# A minibinder for bacterial ThiS

ThiS is a small bacterial sulfur-carrier protein of thiamine biosynthesis. The site considered here comprised its C-terminal strand and glycine-rich tail, together with a neighboring strand and nearby loops. All structures and outcomes described here were computed, not measured.

Target sequence: MITVKVNGKDKEMKENASIADFLKSNNIDPIGVTVEYNFEVINAGSITEIMLKDGDTLEVLRFVGGG

Starting binder sequence: DLKRIVEEKQDNPYKIYDEDDDTEYEFLFYFEEDDDGEYIDVYVKLDGKNVEEEIKLIGSFKVEEMKALVRFGDFLLDIKIEDDKLNYEVYKRP

Modelled complex:
Amino acid sequence: MITVKVNGKDKEMKENASIADFLKSNNIDPIGVTVEYNFEVINAGSITEIMLKDGDTLEVLRFVGGG
Amino acid sequence: DLKRIVEEKQDNPYKIYDEDDDTEYEFLFYFEEDDDGEYIDVYVKLDGKNVEEEIKLIGSFKVEEMKALVRFGDFLLDIKIEDDKLNYEVYKRP
């Protein structure tokens, strides 16, 4: 079990999970969210490749605007 | 050139209304220069019934960095400078 801070709250999860695995396990559609991993916004192609580690920080966000 | 483009963007600000706190959010960018170089100040302007402070400086970054992530509460601004243009995307925790 590892601990990841998700949207400011500590969450325990099993080891060897990708960001994509986390989203799936929590019924979050990766289409429609943006992920900030350890203070970097990452592209959608990276969510299957990045493996979550103990102490990681994850922000699951939605786009609300821009210019 | 960047100074002019940033100043023009302020004439057409993107406004975000948040129903949860009945507040309108507007992000503003100001080009500045000092002895250490060129930088961008980032402000948020708030308009709502329970808002006491209407304009806040929320971040600053050097133009040479070409990008910044600026957080304000549940909002995240992803800011990039490309070809003397400043573009940004705003995200929010659901």
């Amino acid at each position: 079990m590892i601990t990841v801070k998700v949207n400011g709250k500590d969450k325990e999860m099993k080891e060897n999970a990708s960001i994509a695995d986390f989203l799936k396990s929590n019924n979050i559609d990766p289409i429609g969210v943006t992920v900030e991993y350890n203070f970097e916004v990452i592209n959608a192609g990276s969510i299957t490749e990045i493996m979550l580690k103990d102490g990681d920080t994850l922000e699951v966000l939605r786009f609300v605007g821009g210019g | 050139d960047l100074k002019r483009i940033v100043e023009e963007k302020q004439d057409n600000p993107y406004k975000i209304y948040d129903e949860d706190d009945d507040t309108e959010y507007e992000f503003l960018f100001y080009f500045e220069e000092d002895d250490d170089g060129e930088y961008i100040d980032v402000y948020v302007k708030l308009d709502g019934k329970n808002v006491e402070e209407e304009i806040k400086l929320i971040g600053s970054f050097k133009v040479e960095e070409m990008k910044a992530l600026v957080r304000f509460g549940d909002f995240l601004l992803d800011i990039k400078i490309e070809d003397d243009k400043l573009n940004y995307e705003v995200y929010k925790r659901p």

In the 94-residue starting binder, strand 7 paired with the target backbone from Arg62 to Gly67, flanked by contacts from strands 5 and 6 and a loop. Every mutation was made in the binder, and each mutant was compared with its parent, the best design up to that point.

## The binder's C-terminus

The mutation p.Pro94Ile was predicted to be beneficial. The terminal proline had only grazed the target, whereas isoleucine packed against target Val33, Val60, Leu61 and Arg62, and its backbone hydrogen-bonded to Asn7 and the backbone of Val60. Proline lacks an amide hydrogen, so the replacement probably helped by extending the strand pairing as well as adding nonpolar contact. Binder Arg71 also gained a salt bridge to target Glu59. This mutant became the parent.

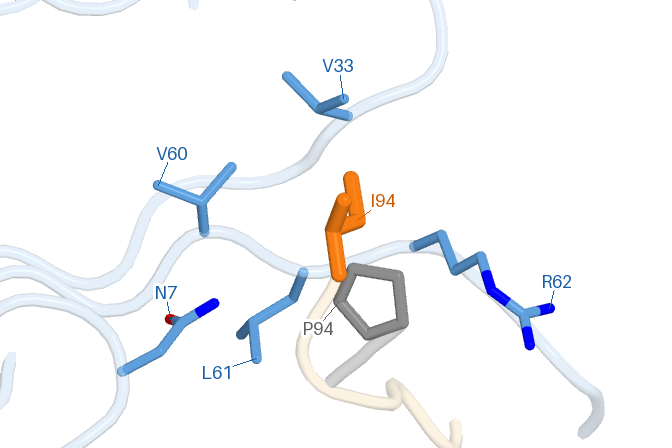
The p.Pro94Ile mutation beside target Asn7, Val33 and Val60 to Arg62, with the old side chain gray, the new one orange and the target's residues blue. These views use one predicted model apiece and draw its polar contacts as dashes; the description keeps to bonds found in a majority of the models.

At the same position, p.Ile94Leu was predicted to be neutral. Leucine kept the backbone hydrogen bonds and traded contact with target Leu61 for Ile28, while binder Leu69 picked up target Glu40. Either aliphatic shape seemed to suit this patch, and Ile94 was retained.

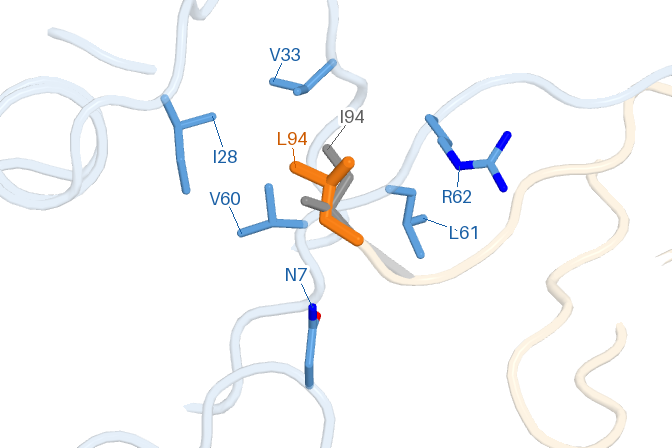
The p.Ile94Leu mutation with target Asn7, Ile28, Val33 and Val60 to Arg62.

## Along strand 7

For p.Leu86Gln, the prediction was neutral, and the parent stood. Leucine had scarcely reached target Gly67 and glutamine made no lasting contact, so there was apparently little to lose.

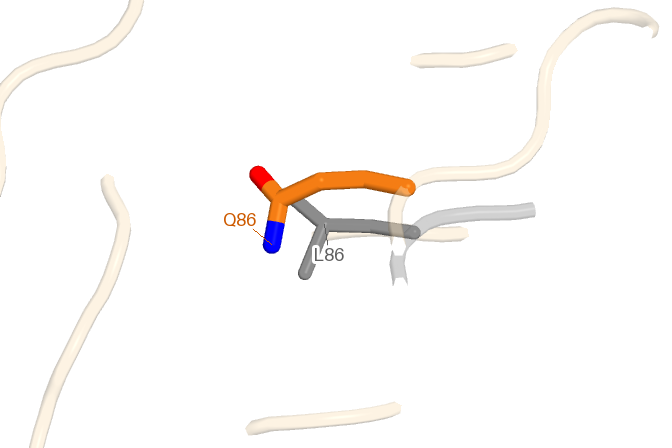
The p.Leu86Gln mutation, with no target residue near enough to draw.

The combination p.Tyr88Gln + p.Tyr91Phe + p.Arg93Tyr was predicted to be strongly deleterious and was discarded. In the parent, Tyr88 lay against target Gly66 and Gly67, Tyr91 rested on Thr34 and Leu61 to Phe63, and Arg93 formed a salt bridge with Glu59 and a hydrogen bond to the Asn7 backbone. The mutant could not be placed reliably on the target, so its contacts offered no way to apportion blame.

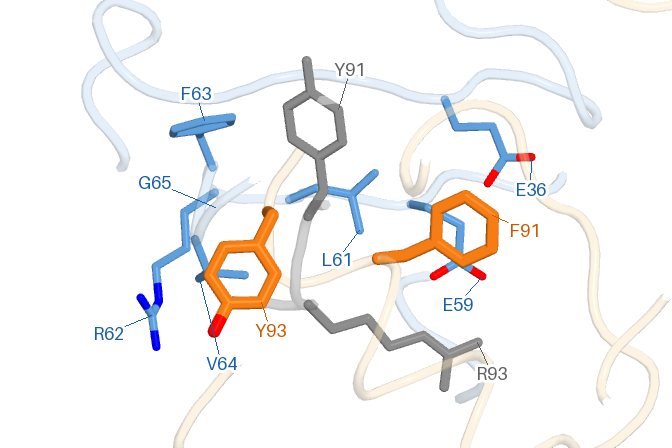
The p.Tyr91Phe and p.Arg93Tyr mutations, overlaid on the parent's pose near target Glu36, Glu59 and Leu61 to Gly65.

Alone, p.Tyr91Phe was predicted to be neutral and was not adopted. Phenylalanine covered the same target surface as tyrosine, suggesting that the hydroxyl was dispensable and that the preceding loss involved position 88, position 93 or both.

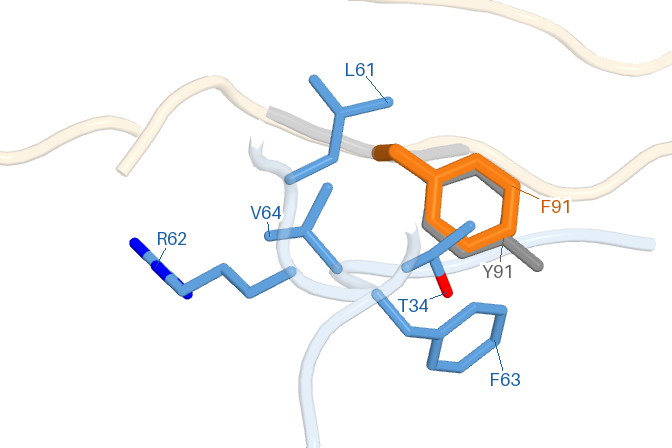
The p.Tyr91Phe mutation against target Thr34 and Leu61 to Val64.

The mutant p.Asp78His + p.Arg93Asp + p.Ile94Thr was predicted to be severely deleterious. On strand 6, His78 gained a hydrogen bond to target Glu36 and firmer contact with Val41. However, Asp93 put a negative charge beside target Glu59, replacing the salt bridge, and lost the hydrogen bond to Asn7. Thr94 kept its backbone bonds but packed only against target Val60. Binder Arg71 also lost its salt bridge to target Glu36, and Leu69 its contact with Val41. Repulsion and reduced packing were both plausible causes, and the parent was kept.

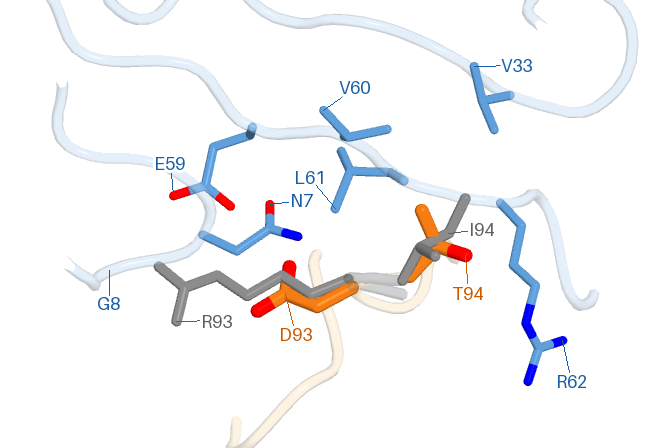
The p.Arg93Asp and p.Ile94Thr mutations near target Asn7, Gly8, Val33 and Glu59 to Arg62.

## The periphery and the loop beside the tail

In helix 1, p.Gln10Arg was predicted to be beneficial. Neither side chain made sustained contact with the target, so the interface contacts did not explain the gain. Arg10 joined Ile94 in the new parent.

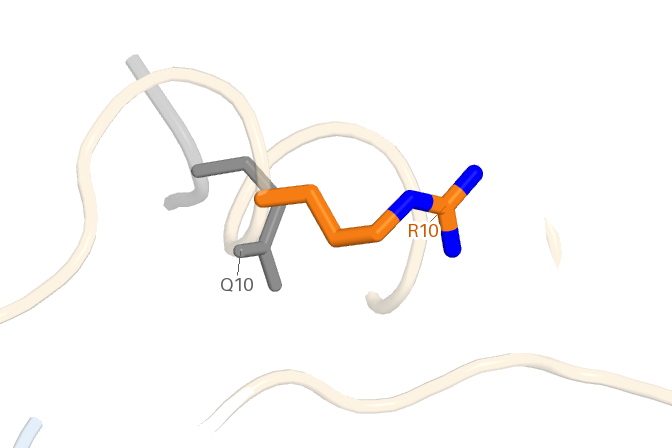
The p.Gln10Arg mutation, with no target residue within drawing range.

In strand 2, p.Thr23Ile was predicted to be neutral. Both residues are β-branched and suit a strand, and neither engaged the target. The parent kept threonine.

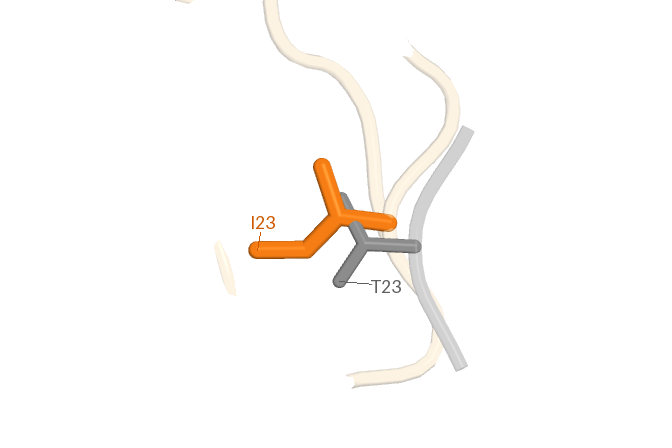
The p.Thr23Ile mutation, shown without target residues because none lay close enough.

A neutral outcome was predicted for p.Tyr14Glu. The loop tyrosine had packed against target Gly65 and Gly66. Glutamate reached only Gly66, but binder Ile16 took up contact with Gly65, perhaps compensating for the missing ring. The parent was unchanged.

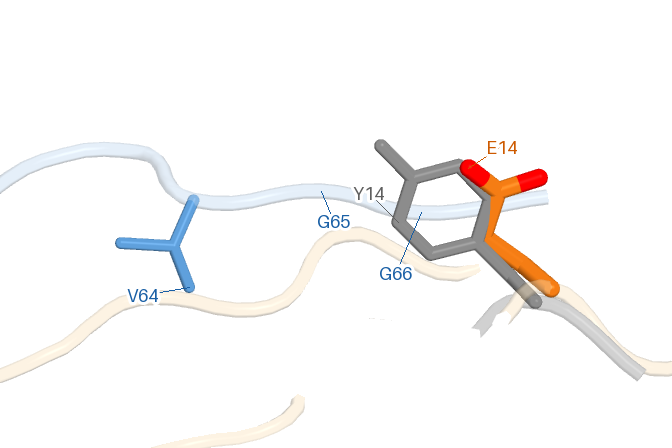
The p.Tyr14Glu mutation alongside target Val64, Gly65 and Gly66.

## Contacts around target Val64 and the paired strand

On strand 6, p.Phe75Leu was predicted to be deleterious and was rejected. Phenylalanine had packed against target Val64, while leucine made no persistent target contact. Hydrophobicity alone was apparently insufficient, probably because the smaller side chain could not span the gap.

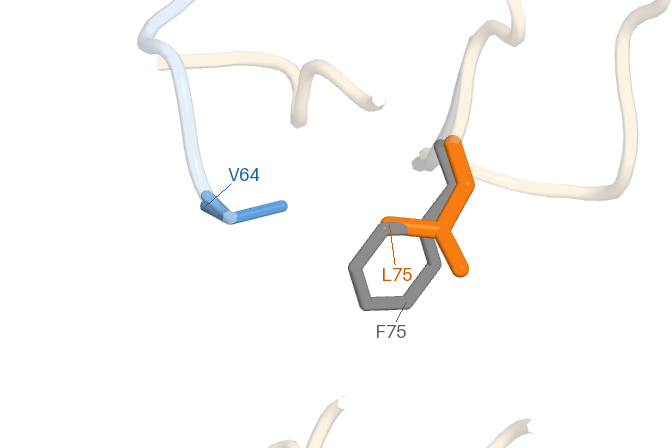
The p.Phe75Leu mutation opposite target Val64.

The prediction for p.Tyr88Phe + p.Lys92Tyr + p.Arg93Met was strongly deleterious. Phe88 preserved the contacts with the target's tail. Tyr92 kept the backbone bond to target Arg62 and removed a positive charge near it, but lost the packing on Val64, as did binder Phe75. Met93 retained only target Leu61, giving up Asn7 and the Glu59 salt bridge. A new hydrogen bond from binder Tyr14 to the target Val64 backbone evidently did not compensate. The losses implicated positions 92 and 93 without separating them, and the parent remained.

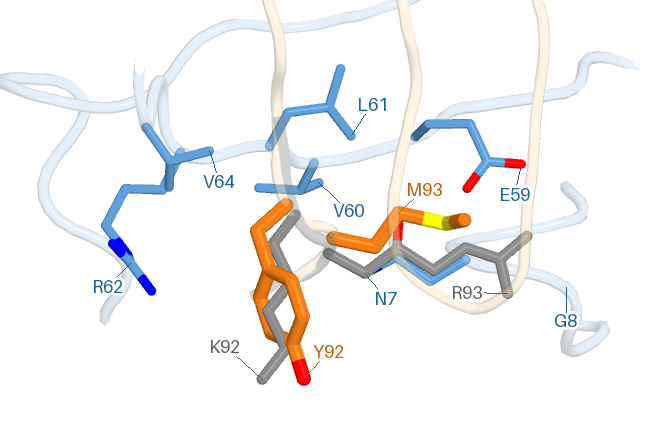
The p.Lys92Tyr and p.Arg93Met mutations with target Asn7, Gly8, Glu59 to Arg62 and Val64.

Tested again in the parent carrying Arg10, p.Tyr91Phe was predicted to be neutral. The ring still lay on target Thr34, Leu61, Arg62 and Phe63, consistent with a role in packing. Tyrosine stayed.

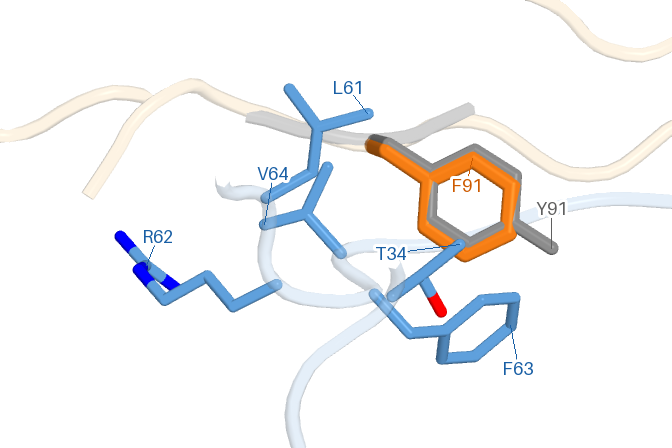
The p.Tyr91Phe mutation beside target Thr34 and Leu61 to Val64.

The single mutation p.Tyr88Asp was predicted to be severely deleterious and was dropped. Tyrosine had covered target Gly66 and Gly67 and paired with the Gly67 backbone; with aspartate, no dependable binding arrangement emerged. Glycines leave the backbone exposed for a flat ring to lie against, which a short, charged side chain that is poorly suited to strands probably could not imitate. This fitted the earlier mutants, in which Phe88 kept the contacts and the one carrying Gln88 had no reliable pose.

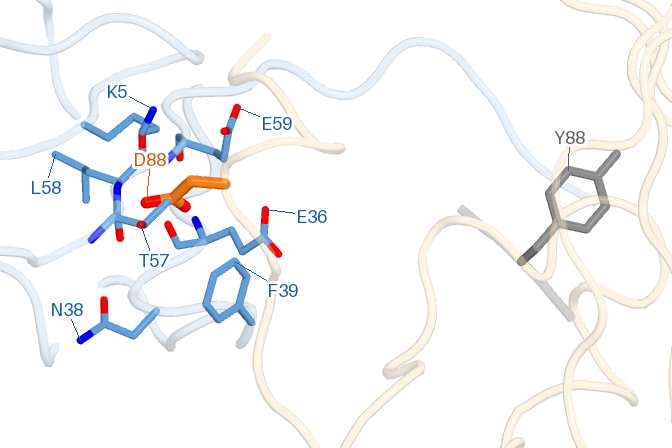
The p.Tyr88Asp mutation, overlaid on the parent's pose, with target residues including Glu36, Asn38, Phe39 and Glu59.

Together, p.Val90Ala + p.Lys92Arg + p.Arg93Lys were predicted to be strongly deleterious. Ala90 kept the backbone bonds to target Val64 and Gly65 but lost valine's packing on them. Arg92 still paired with target Arg62 and touched Val64. Lys93 preserved the salt bridge to target Glu59 but not the hydrogen bond to Asn7, and binder Arg71 lost contact with Glu59. No single cause was isolated, but conserving charge and strand pairing was not enough, and the parent was retained.

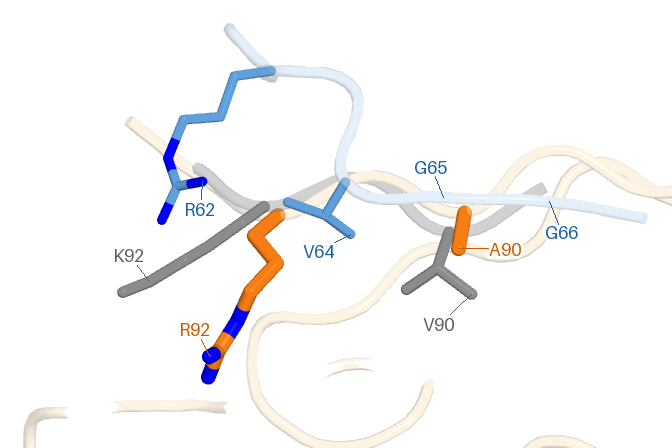
The p.Val90Ala and p.Lys92Arg mutations beside target Arg62 and Val64 to Gly66.

## The flank around target Glu36

On strand 6, p.Leu76Met was predicted to be neutral. Methionine kept leucine's contact with target Leu61 and lost that with Glu36, suggesting that the latter packing mattered little. Leucine stayed in the parent.

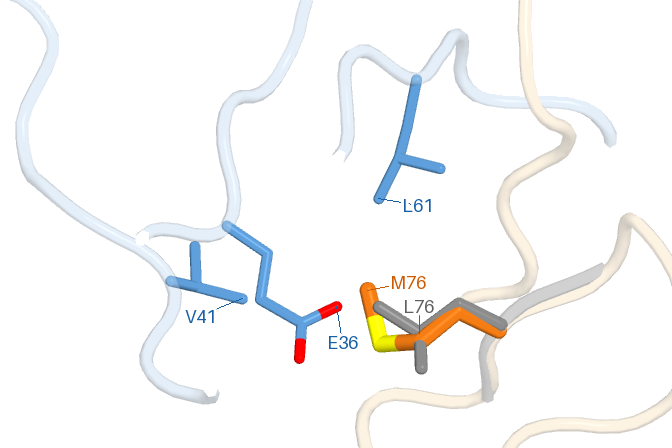
The p.Leu76Met mutation near target Glu36, Val41 and Leu61.

The combination p.Tyr14Glu + p.Thr23Ile + p.Arg71His was predicted to be beneficial, and all three mutations were carried forward. As before, Glu14 touched target Gly66, binder Ile16 covered Gly65, and Ile23 made no lasting contact. On strand 5, histidine exchanged arginine's salt bridges to target Glu36 and Glu59 for a hydrogen bond and packing with Glu36. A compact, less flexible side chain may have fitted this spot better. The other two mutations had each been neutral, which pointed toward His71, but it was never tested alone and a joint effect remained possible.

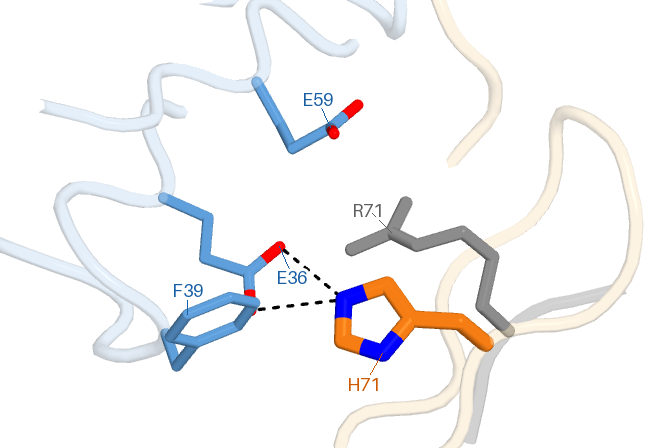
The p.Arg71His mutation with target Glu36, Phe39 and Glu59.

## The resulting design and the preferences of ThiS

The best design overall was p.Gln10Arg + p.Tyr14Glu + p.Thr23Ile + p.Arg71His + p.Pro94Ile. It was predicted to be far better than the starting binder, with a confidently modelled interface.

Final binder sequence: DLKRIVEEKRDNPEKIYDEDDDIEYEFLFYFEEDDDGEYIDVYVKLDGKNVEEEIKLIGSFKVEEMKALVHFGDFLLDIKIEDDKLNYEVYKRI

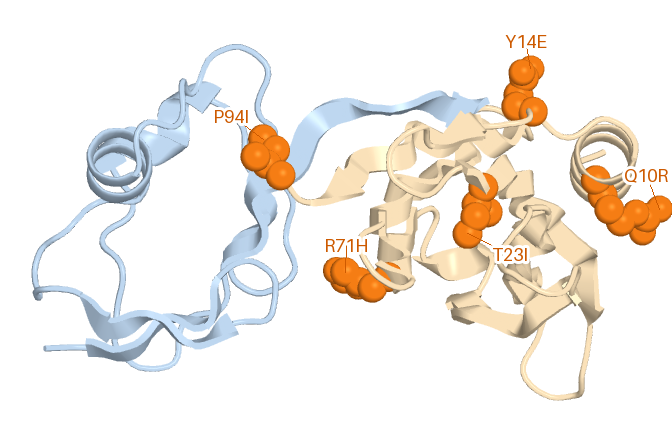
The final complex, with the target pale blue, the binder pale orange and side chains that differ from the start as orange spheres.

The predictions favored a binder strand, residues 88 to 94, paired with the target backbone from Val60 to Gly67. Along it, they favored an aromatic ring at 88 over the glycine tail, tyrosine or phenylalanine at 91 against target Leu61 to Phe63, and isoleucine or leucine rather than proline at 94. Binder Phe75 was preferred against target Val64, which Val90 and Lys92 also covered. Arg93 suited target Glu59 and Asn7, and every mutant replacing it was predicted to fare much worse, although positions 90, 92 and 93 were only changed in combinations.

On the flank, the predictions accepted leucine or methionine at binder position 76 and favored a design with His71 hydrogen-bonded to target Glu36, so salt bridges from that position appeared dispensable. Binder positions 14, 23 and 86 tolerated the changes tried, and Arg10 was favored for reasons the contacts did not reveal. The predictions argued against aspartate at 88 and, less directly, against an acidic residue facing target Glu59, as well as against changes that stripped packing from target Val64.